Redesigning an antibody against a Vibrio DUF3319 protein

The surface covered by this antibody consisted of a small set of strands, the loops around them and one side of a helix. It offered exposed backbone, positively charged side chains and some greasy ground. The target was a DUF3319 domain-containing protein from a Vibrio bacterium, possibly a single domain of the full protein, and the binder was an Fv made of a VH and a VL chain.

Target sequence: MPILCSVGRKRESSGSPQAENFNGYALKNDTGEANTWYCFFNGRLIKGSKIAIQKHIEAYIIAKQKAEQQRK

Starting antibody: VH: EVQLLESGGGLVQPGGSLRLSCAASGFTFSKHDMAWVRQAPGKGLEWVSRIDWFDGPTHYADSVKGRFTISRDNSKNTLYLQMNSLRAEDTAVYYCAGLTDPNYYGGLIFEYQYFAHWGQGTLVTVSS VL: DIQMTQSPSSLSASVGDRVTITCRASQSISSFLAWYQQKPGKAPKLLIYKASSLHTGVPSRFSGSGSGTEFSLTISGLQPDDFATYYCQQSKSNLWTFGQGTKVEIK

The structures and binding effects described here may be plausible, but all were computed and none was measured. Numbering runs sequentially along each chain, without an antibody numbering scheme. Antibody residues carry a VH or VL label, and unlabelled residues belong to the target.

At the start, CDR-H3 ran alongside the target's R44 to K47 strand, making backbone hydrogen bonds to L45 and K47 and reaching the helix at A52, I53 and H56. VH D33, VH D52 and VH E111 formed salt bridges with K47. At each step, a script made one or more replacements in the best design so far, the incumbent, and the result was compared with it.

Step 1 was VL F32L, in CDR-L1, where the phenylalanine lay against F40, F41, G43 and R44. The replacement was predicted to destabilize the complex. Leucine reached only N42 and G43, and the antibody shifted. The smaller side chain probably covered this patch less well than a flat ring.

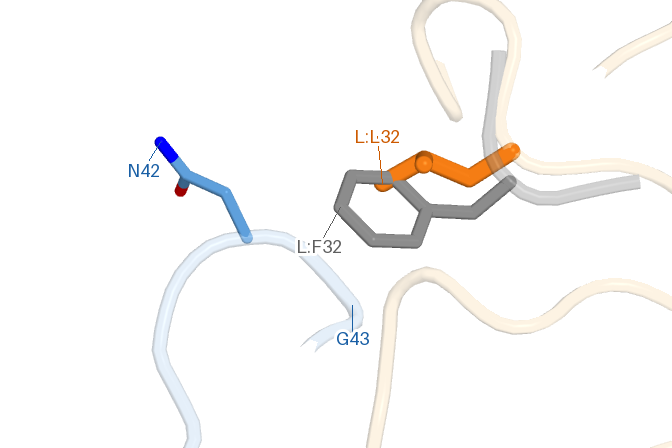
VL F32L near N42 and G43, with the old binder overlaid on the new pose, the old side chain in gray, the new in orange and target residues in blue. In every panel, a dashed line is a polar contact in that particular model; the description keeps to bonds found in a majority of the models.

Step 2 combined VH D55I and VH G56E, at CDR-H2 positions with no lasting target contact, with VH F110N, which replaced a CDR-H3 ring resting on R44, I46 and H56. The modelled interaction got much weaker, and the antibody could not be placed reliably. Losing the ring was the likeliest cause, though replacing glycine could also have strained CDR-H2.

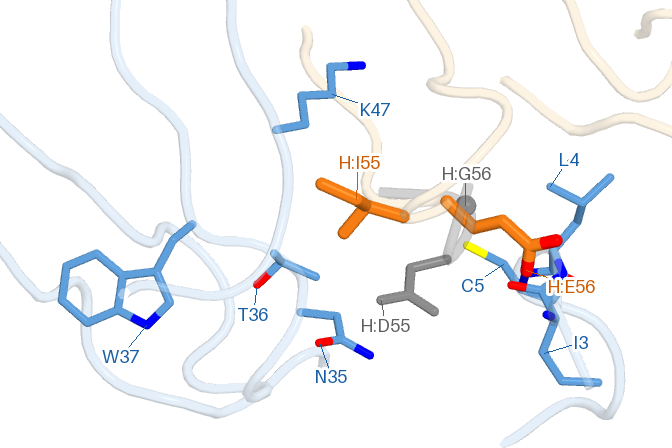
VH D55I and VH G56E, overlaid on the earlier pose, with target residues including N35, T36, W37 and K47.

Step 3 tried VL N94L in CDR-L3, where asparagine only grazed D30 and Y38. This was predicted to stabilize the complex greatly. Leucine settled against Y38 and F40 as the pose adjusted, probably because a hydrophobic side chain could bury these aromatic rings better than a polar amide. This design became the incumbent.

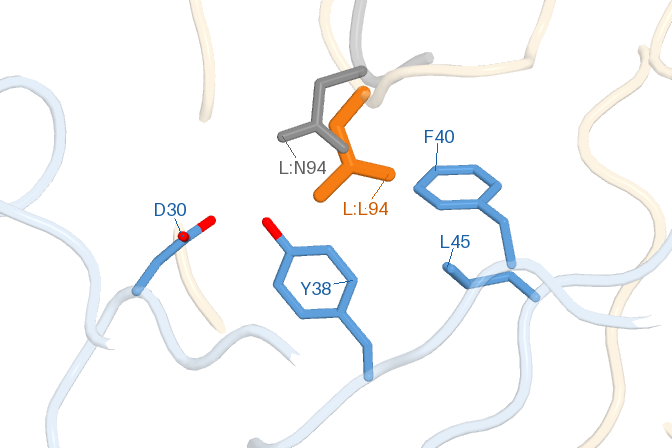
VL N94L with D30, Y38, F40 and L45.

In step 4, VH D52Q replaced a CDR-H2 aspartate that formed a salt bridge with K47. The modelled interaction became far weaker, with no dependable pose. In this design, the charge pairing seemed to matter more than any hydrogen bond glutamine could offer.

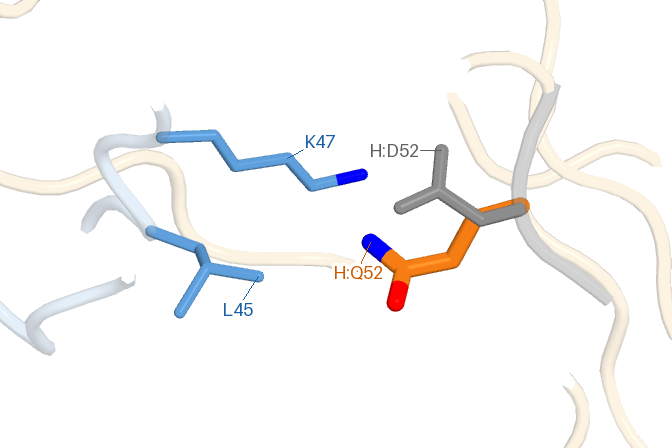
VH D52Q, overlaid on the earlier pose, with L45 and K47.

Step 5 brought together VH D55N, VH P57N and VL L94N. The aspartate had no stable partner, the proline sat against D30 and T31, and the leucine covered Y38 and F40. The set was predicted to destabilize the complex. VH N57 hydrogen-bonded to D30 and VH N55 brushed T31, but VL N94 held no contact. Undoing step 3 probably cost more than the new bond repaid.

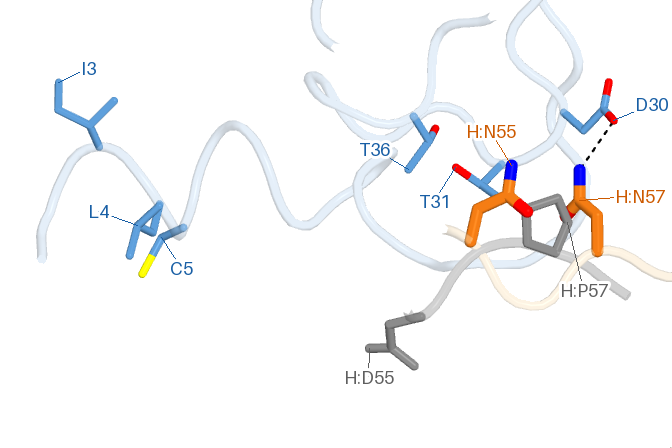
VH D55N and VH P57N with target residues including D30, T31 and T36.

Step 6, VH L108G, removed the CDR-H3 side chain that leaned on the helix at A52, I53 and H56. The modelled interaction weakened sharply, and no trustworthy pose emerged. Leucine was probably an anchor, and glycine would both leave the helix uncovered and loosen the loop.

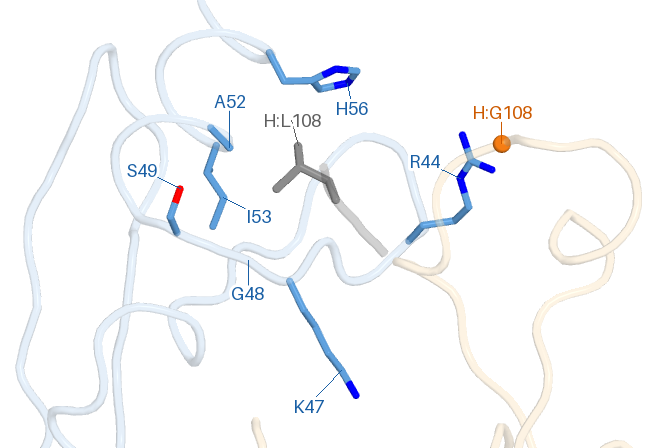
VH L108G, overlaid on the earlier pose, with target residues including A52, I53 and H56.

Step 7 made VH I109Q, VH Y112V and VL S93T. The isoleucine bonded to K47 backbone to backbone, the tyrosine lay on G43 and R44, and the serine skimmed F40. The modelled interaction got weaker. VH Q109 kept the backbone bond and also touched K47 more broadly, while VL T93 still skimmed F40. However, VH V112 retained only R44, and VL K50 came close to that same arginine. Lost coverage and repulsion between positive charges may both have contributed.

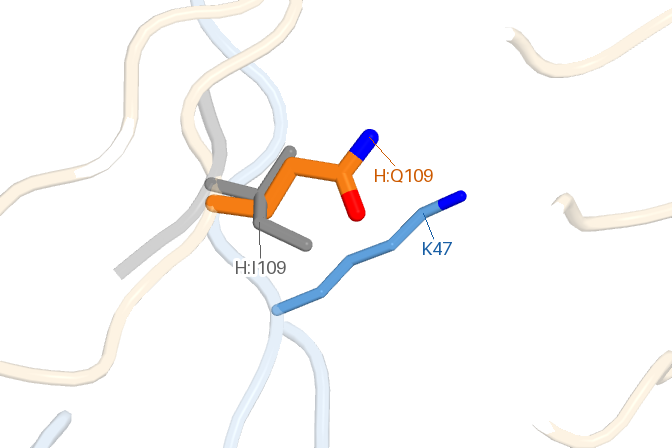
VH I109Q with K47.

Step 8 combined VH E111T, VH Y114R and VL F32D. The glutamate had a salt bridge to K47 and a backbone bond to L45, the tyrosine grazed G43, and the phenylalanine covered F40, G43 and R44. The predicted result was a large destabilization. Threonine kept only the backbone bond, arginine found no partner, and aspartate scarcely reached G43. Losing the VL ring may have hurt, as in step 1, but its effect could not be separated from that of the lost salt bridge.

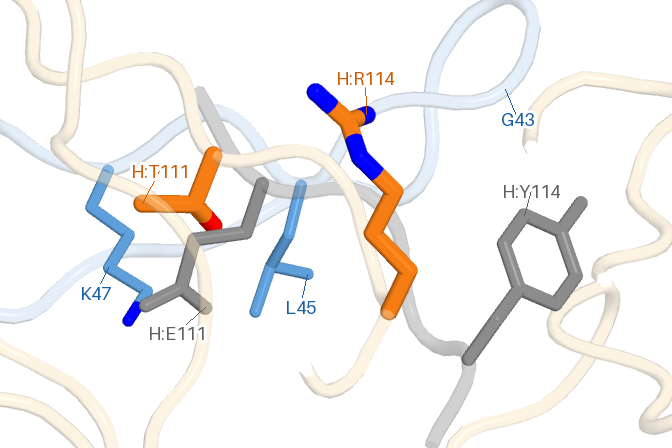
VH E111T and VH Y114R with G43, L45 and K47.

Step 9 tried VH I109V at the backbone bond to K47, VH F110Y at the ring on R44, I46 and H56, and VL S93A at the fringe of F40. Conservative as they looked, these replacements were predicted to destabilize the complex severely, leaving the pose uncertain. Tyrosine's hydroxyl may not have fitted the phenylalanine's site, although no variant tested it alone.

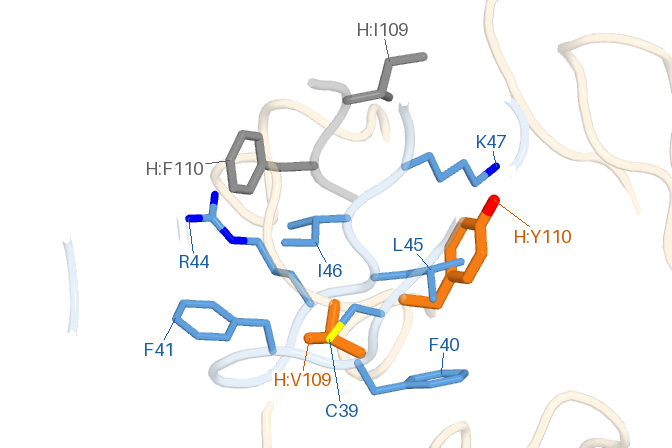
VH F110Y and VH I109V, overlaid on the earlier pose, with target residues including R44, I46 and K47.

Step 10 made VH N103D, VH I109W and VH E111Q, all in CDR-H3. The asparagine was in slight contact with R44, the isoleucine bonded to the K47 backbone, and the glutamate held both the L45 backbone and the K47 charge. The modelled interaction got stronger. Both backbone bonds survived, though the salt bridge went and VH D103 had no steady partner. In the shifted pose, VH F54 reached T36, VH P57 reached Y38, and VH R50 no longer sat near the like charge of K47. The gain may have come from this reseating of CDR-H2. All three replacements passed into the new incumbent.

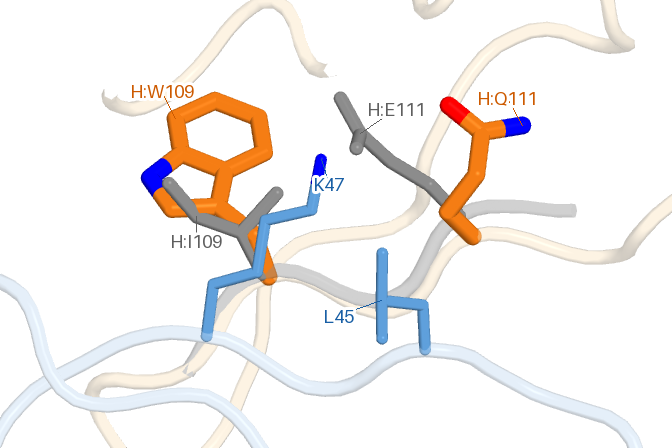
VH E111Q and VH I109W with L45 and K47.

Step 11 was VH D55N alone, at an aspartate that by then rested on T31 and T36. The modelled interaction was essentially unchanged. Asparagine touched the same threonines, suggesting that the charge mattered little here, and the incumbent stayed.

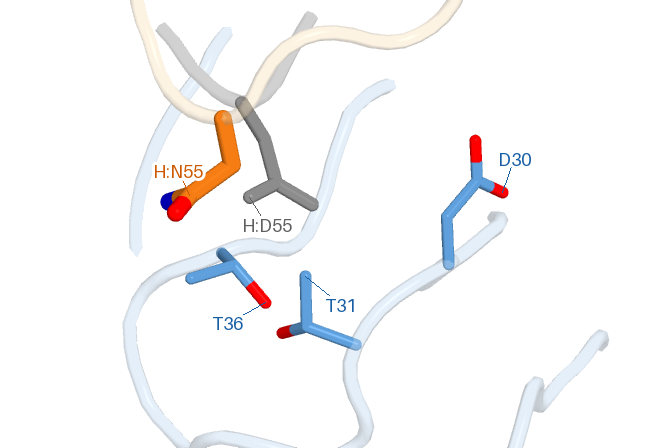
VH D55N with D30, T31 and T36.

Step 12 combined VH Y105Q, VH L108M and VH Q111H. The tyrosine hydrogen-bonded to R44, the leucine covered G48 and the helix, and the glutamine bonded to the L45 backbone. The modelled interaction got much weaker. Methionine still covered the helix, and histidine kept the backbone bond while adding contact with L45 and K47, but VH Q105 lost hold of R44. That was the clearest loss, although the other replacements may have fitted poorly despite their contacts.

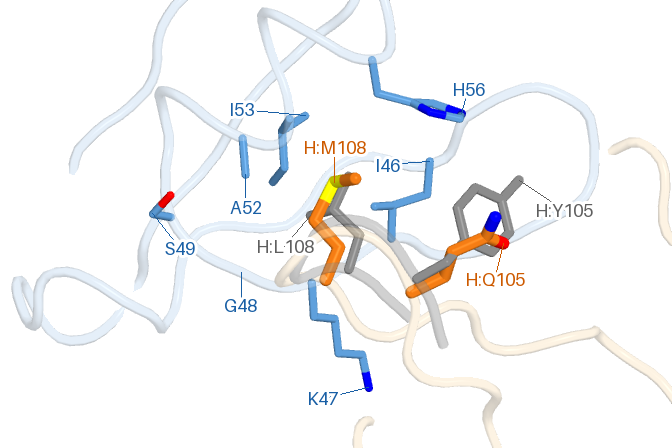
VH L108M and VH Y105Q with target residues including I46, A52, I53 and H56.

Step 13 introduced VH D52I at the salt bridge to K47, VH D55E beside T31 and T36, and VH Q111R at the backbone bond to L45. Together they were predicted to destabilize the complex greatly. Isoleucine touched L45 instead of K47, glutamate kept only T31, and arginine preserved the backbone bond. K47 had lost a polar partner and gained a positive neighbor, probably a poor exchange for a lysine.

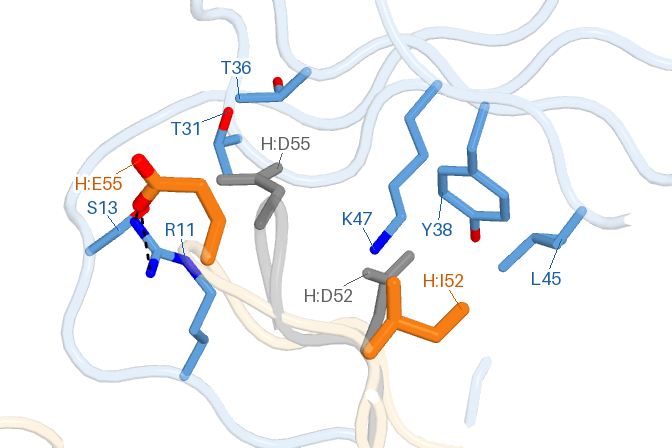
VH D55E and VH D52I, with the old binder overlaid on the new pose and target residues including T31, T36, L45 and K47.

Step 14 made VH D52Q, VH D55V and VH Y112D. The aspartates had paired with K47 and rested on T31 and T36, respectively, while the tyrosine lay on R44. This combination was predicted to stabilize the complex, and it became the incumbent. VH Q52 hydrogen-bonded to K47 and touched L45, VH V55 kept both threonines, and VH D112 formed a salt bridge with R44. The contrast with step 4 showed how context could matter: the reseated CDR-H2 may have suited glutamine better, or the new salt bridge may have paid for the old one.

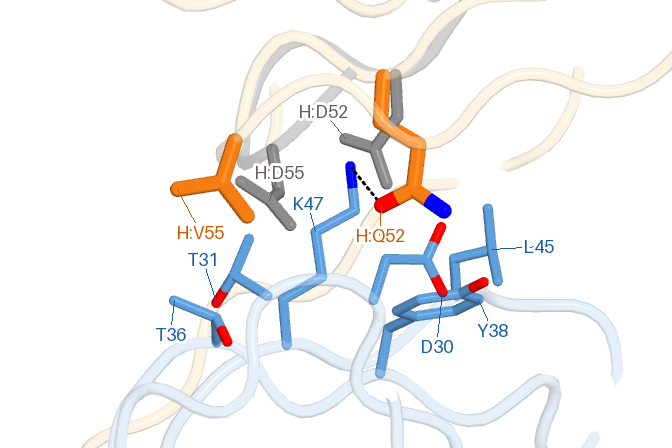
VH D55V and VH D52Q with target residues including T31, T36, L45 and K47.

Step 15 tried VH V55Y beside T31 and T36, VH Y105E at the hydrogen bond to R44, and VH F110D at the ring on R44, I46 and H56. The modelled interaction became far weaker, and the pose was unreliable. Acids might seem natural partners for R44, but an aspartate probably could not replace the phenylalanine's hydrophobic cover over I46. The other replacements may have added to the loss.

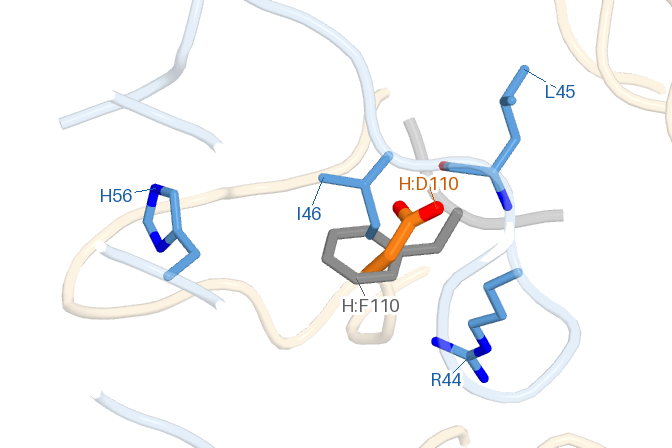
VH F110D with R44, L45, I46 and H56.

Step 16 combined VH P57K, VH Y105N and VL F32S. The proline lay against D30 and Y38, the tyrosine bonded to R44, and the phenylalanine covered N42 and G43. A large destabilization was predicted, with no convincing placement of the antibody. Giving up a rigid proline and both aromatic side chains probably removed too much close-fitting surface.

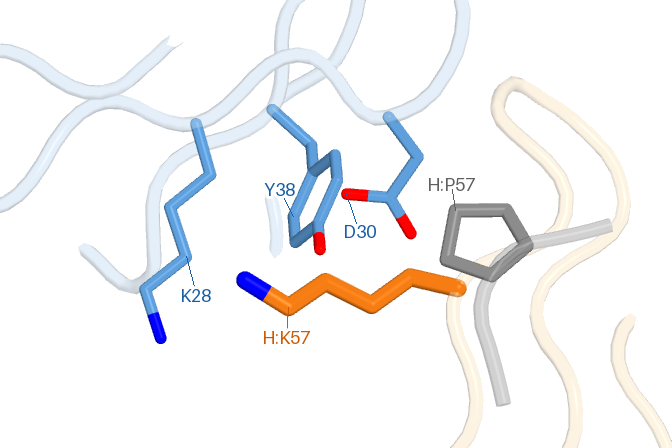
VH P57K, overlaid on the earlier pose, with K28, D30 and Y38.

Step 17 made VH Y105S at the hydrogen bond to R44, VH Q111Y at the backbone bond to L45, and VL S93I at the edge of F40. The modelled interaction got weaker. VH Y111 kept its bond and added contact with L45 and K47, but VH S105 and VL I93 had no lasting partners, and CDR-H2 lost touch with N35, T36 and G48. Serine was probably too short to reach R44, and the bulky new tyrosine may have nudged CDR-H2 away.

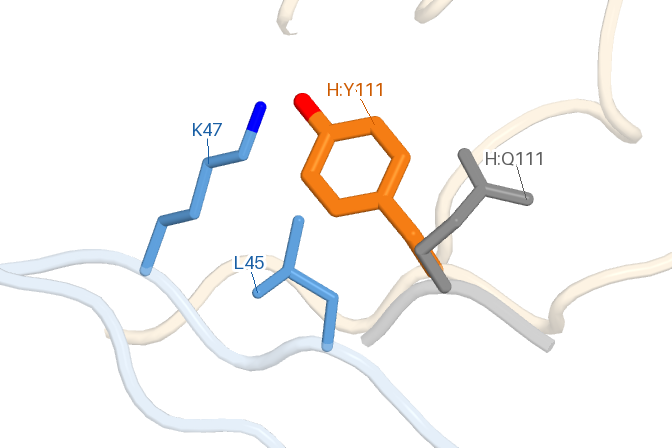
VH Q111Y with L45 and K47.

The best design overall came from step 14. It carried VL N94L together with VH D52Q, D55V, N103D, I109W, E111Q and Y112D, and was predicted to form a far more stable complex than the starting antibody. In its confidently modelled interface, VH D103 also formed a salt bridge with R44.

Final antibody: VH: EVQLLESGGGLVQPGGSLRLSCAASGFTFSKHDMAWVRQAPGKGLEWVSRIQWFVGPTHYADSVKGRFTISRDNSKNTLYLQMNSLRAEDTAVYYCAGLTDPDYYGGLWFQDQYFAHWGQGTLVTVSS VL: DIQMTQSPSSLSASVGDRVTITCRASQSISSFLAWYQQKPGKAPKLLIYKASSLHTGVPSRFSGSGSGTEFSLTISGLQPDDFATYYCQQSKSLLWTFGQGTKVEIK

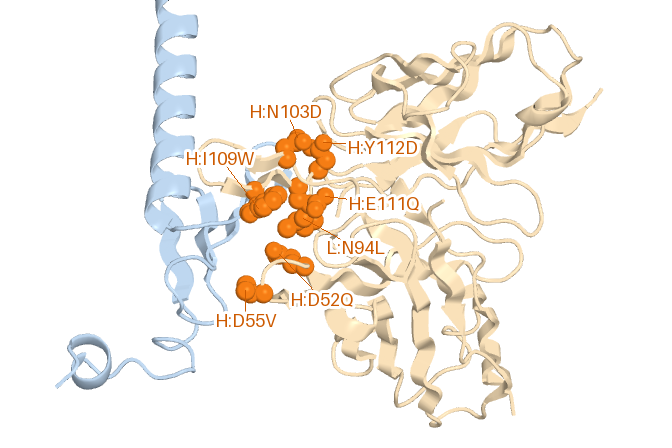
The whole final complex, with the target in pale blue, the antibody in pale orange and side chains that differ from the start as orange spheres.

For this target, the predictions favored a CDR-H3 bonded to the backbone of L45 and K47 through VH 111 and VH 109, with hydrophobic side chains nearby: leucine at VH 108 on the helix and phenylalanine at VH 110 over I46. Leucine at VL 94, beside F40, gave the only predicted gain traceable to one replacement, and phenylalanine was preferred to leucine at VL 32. The basic residues were best met by acidic or hydrogen-bonding partners: VH D33 and VH Q52 for K47, and VH D103, VH Y105 and VH D112 for R44. VH 55 was more forgiving and did not appear to need a charge.

The predictions argued against stripping the side chain from VH 108, returning VL 94 to asparagine, or removing a partner of K47 without compensation. Every variant that replaced VH F110 or VH Y105, or put a larger or basic residue in place of VH Q111, had a weaker modelled interaction, though each of those replacements came with others.